The binder, a nanobody, covered a surface formed mainly by β-strands of its target, a Cupin 2 conserved barrel domain-containing protein from Gammaproteobacteria. Aliphatic and aromatic side chains lay there among polar and charged ones.

Target sequence, possibly one domain of the protein: MRRLLILSLFASLALAADLPDPLDAGWNGNAVCEKLHEDARQRVLRCVFPPGGGHVRHFHAAHFGYILEGGRMQITDARGTRVQSLTSGASWTSDGVAWHEVLNVGETTSSYLIVEPK

Starting nanobody: QVQLVESGGGLVQAGGSLRLSCAASGNISSLNLMGWYRQTPGSQRELVATIFRSGGNYAGNTNYVDSVKGRFTISGDNAKNTVYLQMSSLKPEDTAVYYCNLVQLQGSFGPADSYWGQGTQVTVSS

Modelled complex:
């Protein structure tokens, strides 16, 4: 429910000018990601998605990702909506994400680390 | 250049306990994730538990798959570069090969910075 996520959370006002980063973006008023570490070189987040849990519209800076608990994640961005299967122990690199929304459409908790170089 | 050695597996009756150990050696960054994964024949490897290390601090930064919460505990010993998996209330469904994993989070990124042990068998009989 893309409009609901934007309208029901503090990020609704930020959509016009600035989107929250993954740490500031939440789901139903609750944090999705927690900061495990930050220094001059990098920030490390852990993001956790119970079944049916999501992450309201947000952006990502360039990052490395590492999947802790795999599953089926629905991703919505400028190209539309799709479901990706996440495999525990797999990883990815991204140059950044202008915006997306995600939703755990699986039956189990999914989680991953996001490592943002500075 | 990182080696992981698991130990502590074996045969145990349902309801029993085991403690797995994973000793890490080599050039280990101070920012890393260590953990346990398990695999049965014909299935994908699944996460069991992880522990995050930042400057030698393990406190408060663990993650568990839902099926083991309340039964398994991951912990670390900084002086020995060793993590442990204390498994309690074991069930036949916990039967698997348990693999230790270390992911270096500083100085390098991508799959080349992930290291795996050879695995230790855990068998839970009913």
């Amino acid at each position: 429910m893309r409009r609901l996520l934007i309208l029901s959370l503090f990020a609704s006002l930020a959509l016009a000018a600035d989107l929250p980063d993954p740490l500031d973006a939440g789901w139903n008023g609750n944090a999705v990601c927690e900061k495990l570490h930050e220094d001059a070189r990098q920030r490390v987040l852990r993001c956790v998605f119970p079944p049916g849990g999501g992450h309201v519209r947000h952006f990502h800076a360039a990052h490395f990702g590492y999947i802790l608990e795999g599953g089926r994640m629905q991703i919505t961005d400028a190209r539309g909506t799709r479901v990706q299967s996440l495999t525990s122990g797999a990883s990815w690199t991204s140059d950044g994400v202008a915006w997306h929304e995600v939703l755990n459409v699986g039956e189990t908790t999914s989680s991953y680390l996001i490592v943002e170089p500075k | 250049q990182v080696q992981l050695v698991e130990s502590g597996g074996g045969l145990v009756q349902a309801g029993g306990s085991l403690r797995l150990s994973c000793a890490a050696s080599g050039n280990i960054s101070s920012l890393n994730l260590m953990g346990w994964y398990r695999q049965t024949p014909g299935s994908q490897r699944e996460l069991v538990a992880t522990i995050f290390r930042s400057g030698g601090n393990y406190a408060g930064n663990t993650n568990y798959v839902d099926s083991v919460k309340g039964r398994f505990t991951i912990s670390g010993d900084n002086a020995k570069n060793t993590v442990y998996l204390q498994m309690s209330s074991l069930k036949p469904e916990d039967t698997a090969v348990y693999y230790c994993n270390l992911v270096q989070l500083q100085g390098s990124f991508g799959p080349a910075d992930s290291y795996w042990g050879q695995g230790t068998q855990v068998t839970v009989s009913s």

Residues were numbered sequentially along each chain, not by an antibody scheme. Initially, the binder's CDR1 and CDR2 loops met the target around His37, CDR3 reached Phe64, Tyr66 and Val115, and the framework lay against Leu68 and Glu69. All structures and outcomes reflect a model's predictions, not laboratory measurements. Each variant was made from, and compared with, the running best.

## Variant 1: L31M

L31M gave a poorer predicted binder than the starting design. In CDR1, methionine rested on the target's His37 and Gln42, as leucine had, while framework Asp66 lost a hydrogen bond to target Thr109 and its like-charge proximity to Glu69. Methionine's flexibility may have been a cost, but the contacts offered no clear explanation.

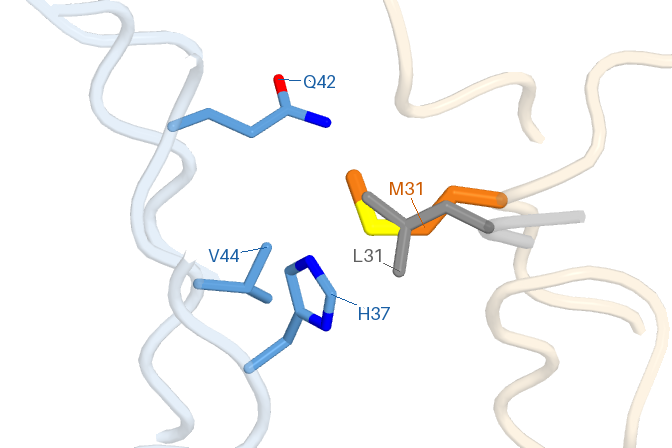
L31M near target His37, Gln42 and Val44, with the old side chain gray, the new one orange and target residues blue. Dashes in these pictures mark polar contacts in a single prediction; the text follows the consensus of the predictions, so the two can differ.

## Variant 2: G110W

G110W was predicted to improve binding and became the running best. The CDR3 glycine had no stable target contact, whereas tryptophan lay against the target's His63, Phe64, Val115 and Pro117. Its broad ring probably buried this largely nonpolar patch, outweighing the loss of binder Phe109's contact with Phe64.

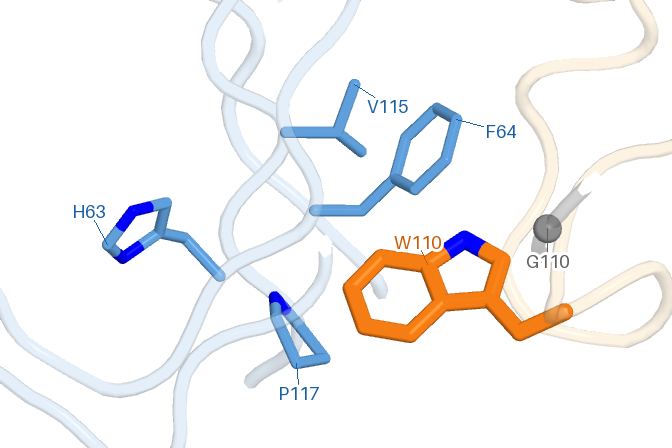
G110W with target His63, Phe64, Val115 and Pro117, the old binder superposed on the new pose.

## Variant 3: V103L+L105I

V103L+L105I, both in CDR3, was superior by the score and was carried forward. Leu103 kept valine's contact with target Tyr66 and also reached Phe64. Ile105 settled against the target's Gln42, Val44 and Val115, where leucine had only grazed the surface. Binder Pro111 also met Phe64, although framework Tyr37 lost its hydrogen bond to Tyr66 and contact with Gly89, and Thr50 left Leu68. Closer hydrophobic packing plausibly explained the gain, but neither replacement was tested alone.

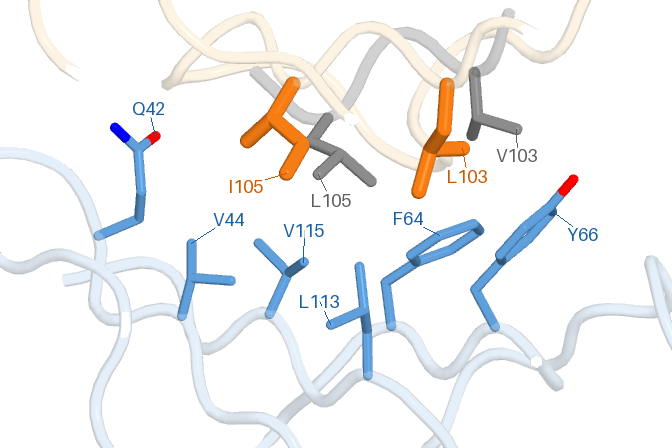
V103L+L105I with target Gln42, Val44, Phe64, Tyr66, Leu113 and Val115.

## Variant 4: L33M

L33M was predicted to be neutral and was not retained. Both leucine and methionine at this CDR1 position touched target Leu113, suggesting that either nonpolar side chain was adequate.

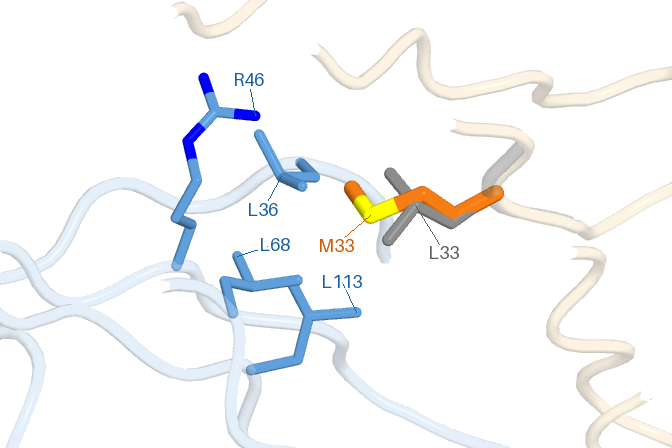
L33M with target Leu36, Arg46, Leu68 and Leu113.

## Variant 5: L31N

L31N was predicted to impair binding. Asparagine stayed against target His37 and hydrogen-bonded to it, but gave up leucine's contact with Gln42. Binder Thr62 gained a backbone hydrogen bond to target Arg46. These polar interactions apparently did not repay the lost nonpolar packing.

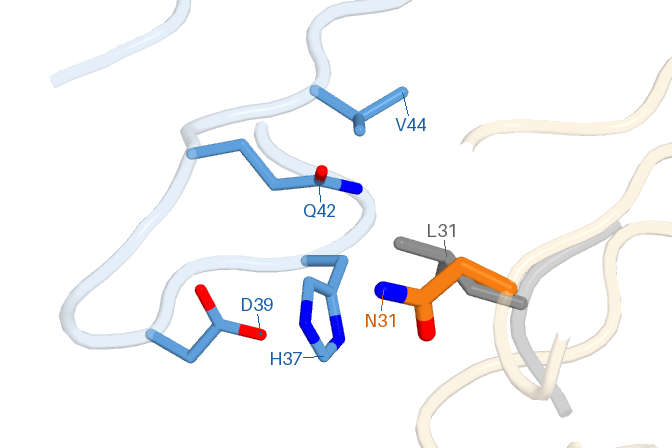
L31N with target His37, Asp39, Gln42 and Val44.

## Variant 6: F52Y+L103V

F52Y+L103V produced a far poorer predicted binder, which could not be placed reliably on the target. Previously, Phe52 in CDR2 had covered the target's Leu36, His37 and Val44, and Leu103 had touched Phe64 and Tyr66. Burying tyrosine's hydroxyl may have been costly, and valine has less reach than leucine, but their effects could not be separated.

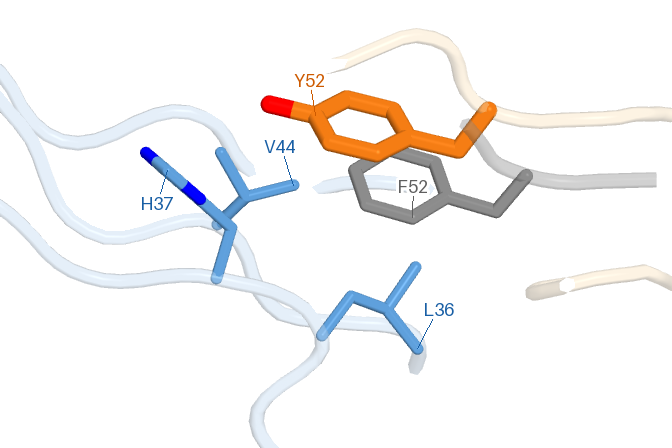
F52Y with target Leu36, His37 and Val44.

## Variant 7: L31G

By the score, L31G was greatly inferior. Leucine's packing against the target's His37 and Gln42 vanished, and glycine formed no lasting contact. Removing the side chain probably left this patch uncovered and may also have loosened CDR1.

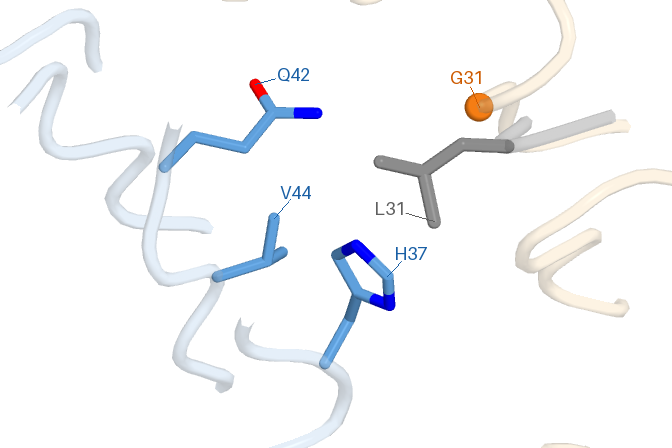
L31G with target His37, Gln42 and Val44.

## Variant 8: I105K

I105K was predicted to be deleterious. Lysine hydrogen-bonded to target Gln42 in place of isoleucine's packing on Gln42, Val44 and Val115, and binder Leu33 lost Leu113. Although the binder's Trp110 gained Val115 and Thr62 bonded to Arg46, a charged side chain seemed ill suited to the two target valines.

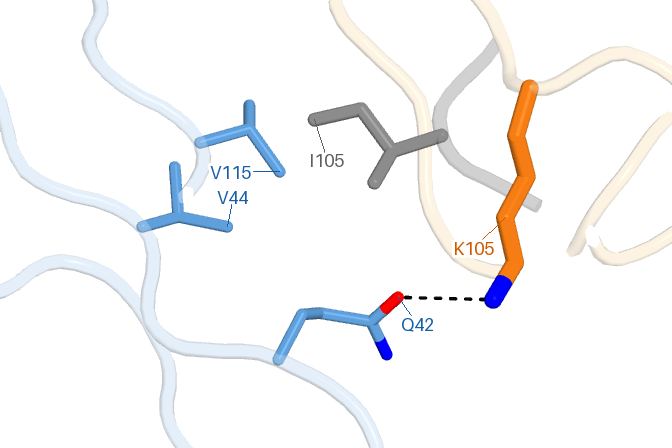
I105K with target Gln42, Val44 and Val115.

## Variant 9: S54T+P111I

S54T+P111I was a poorer predicted binder. In CDR2, threonine touched target His37 without serine's hydrogen bond. In CDR3, isoleucine failed to maintain proline's contact with target Phe64, and binder Leu33 also parted from Leu113. The missing hydrogen bond, the loss of proline's backbone restraint, or both could have been responsible.

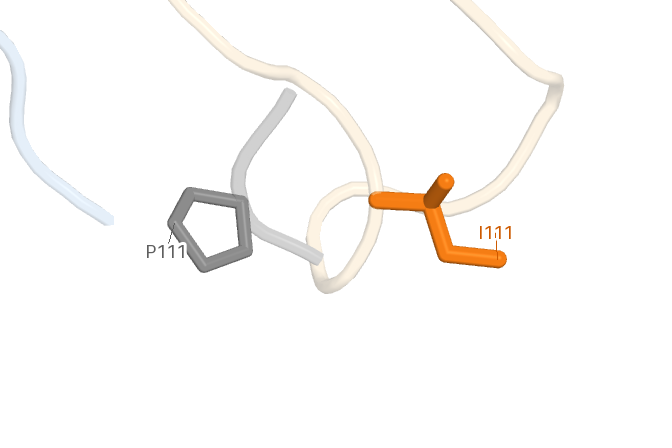
P111I, with the old binder superposed on the new pose and no target residue near enough to draw.

## Variant 10: L31N+W110G

Binding was predicted to weaken with L31N+W110G. Asn31 hydrogen-bonded to the target's His37 and Gln42 but packed only on His37. Gly110 merely brushed Phe64 and Thr93, whereas tryptophan had covered Ala62, His63 and Pro117 in the running best. Binder Leu47, Ile105 and Pro111 also lost packing, while Tyr37, Ser54 and Thr62 gained contacts. Added hydrogen bonds again seemed a poor exchange for buried surface, though the cost could not be divided between the replacements.

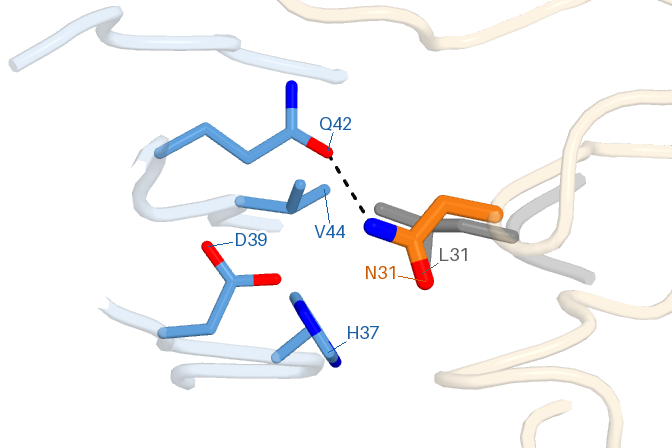
L31N with target His37, Asp39, Gln42 and Val44.

## Variant 11: F52T

F52T was predicted to impair binding severely. Threonine scarcely reached target Leu36, whereas phenylalanine had spanned Leu36, His37 and Val44. A new hydrogen bond from framework Asn61 to the Leu36 backbone did not compensate, suggesting that this patch needed a large nonpolar partner.

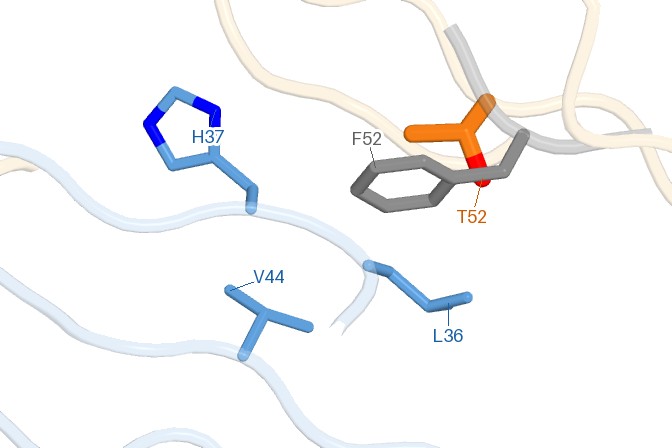
F52T with target Leu36, His37 and Val44.

## Variant 12: W110G

W110G alone was inferior by the score. Packing on the target's Ala62, His63 and Pro117 gave way to a marginal contact with Phe64. Binder Pro111 lost Phe64, Leu47 lost Glu69, and Asp66 came close to the like-charged Glu69, while Tyr37 and Thr62 regained hydrogen bonds. This reversion supported the inference that tryptophan helped anchor CDR3.

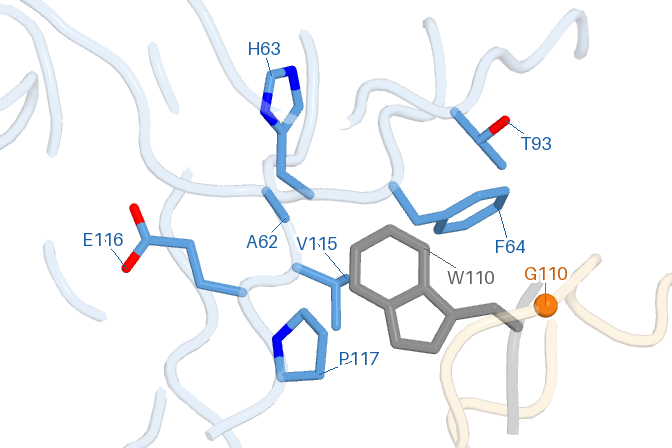
W110G with target Ala62, His63, Phe64, Thr93, Val115, Glu116 and Pro117.

## Variant 13: L31Y

L31Y was predicted to be strongly deleterious. Tyrosine kept leucine's contact with target His37 and hydrogen-bonded to Asp39, but left Gln42, and binder Ile105 lost Val44. The ring may have been too bulky to fit without disturbing neighboring packing.

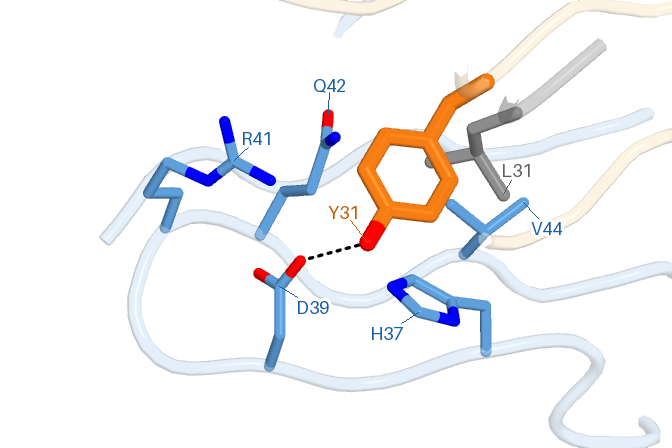
L31Y with target His37, Asp39, Arg41, Gln42 and Val44.

## Variant 14: L31T+P111Y

L31T+P111Y yielded a poorer predicted binder. Threonine touched target His37 but not Gln42, and tyrosine took over proline's contact with Phe64. The shorter reach at position 31 was consistent with the earlier losses there, but a cost from replacing proline could not be excluded.

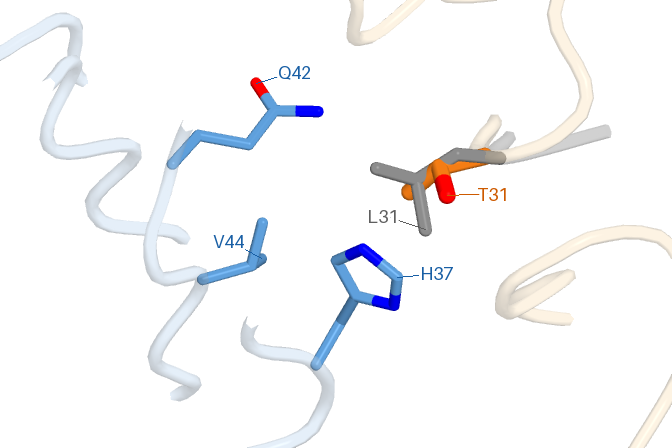
L31T with target His37, Gln42 and Val44.

## Variant 15: Q106G

Q106G was predicted to be beneficial and became the running best. Glutamine and glycine at this CDR3 position both made only glancing contact with target Gln42, so the contacts did not explain the gain. Glycine may have allowed a more favorable loop conformation.

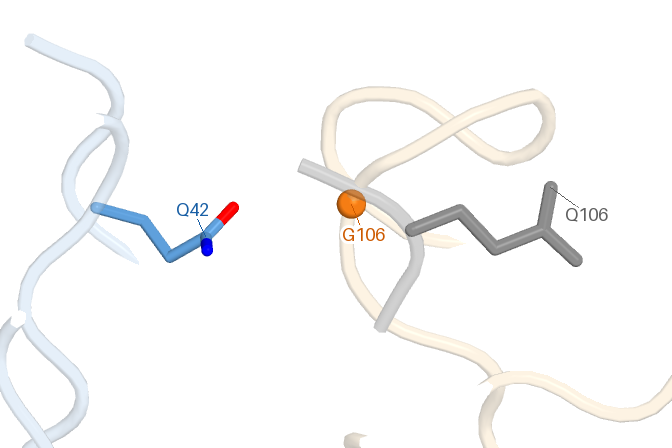
Q106G with target Gln42.

## Variant 16: F52R

F52R was far inferior by the score. No dependable pose was obtained once arginine replaced the phenylalanine that had covered the target's Leu36, His37 and Val44. A flexible, charged side chain was probably a poor match for this largely nonpolar patch, which also lay near target Arg46.

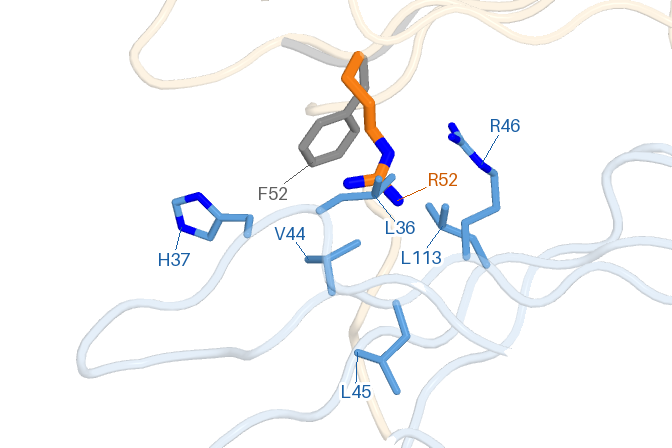
F52R with target Leu36, His37, Val44, Leu45, Arg46 and Leu113, the variant superposed on the earlier design's pose.

## Final design and target preferences

The best design overall was variant 15, carrying V103L+L105I+Q106G+G110W, all in CDR3. It was a far better predicted binder than the starting nanobody, and its interface was modelled with confidence.

Final sequence: QVQLVESGGGLVQAGGSLRLSCAASGNISSLNLMGWYRQTPGSQRELVATIFRSGGNYAGNTNYVDSVKGRFTISGDNAKNTVYLQMSSLKPEDTAVYYCNLLQIGGSFWPADSYWGQGTQVTVSS

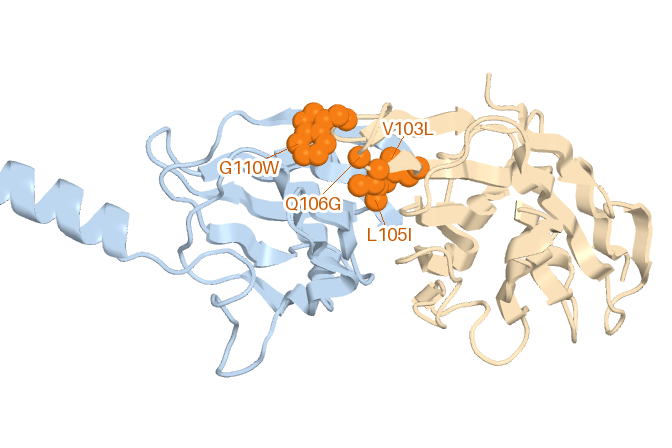
The final complex, with the target pale blue, the binder pale orange and side chains differing from the start as orange spheres.

The predictions favored well-fitted nonpolar side chains on two neighboring target patches. At the first, binder Phe52 covered Leu36, His37 and Val44, while the medium-sized, branched Leu31 met His37 and Gln42. At the second, the aliphatic Leu103 and Ile105, introduced together, lay on Phe64 and Tyr66 and on Val44 and Val115, respectively. The large aromatic Trp110 was also favored, consistently touching target Pro117 and, in the final model, Arg41.

Glycine was preferred to glutamine at binder position 106. Ser54, hydrogen-bonded to target His37, and Pro111, against Phe64, appeared worth keeping, although neither was varied alone. The predictions argued against small or charged residues at position 52, lysine at 105, glycine at 110 and every alternative tried for Leu31. Above all, they disfavored giving up close packing for an extra hydrogen bond.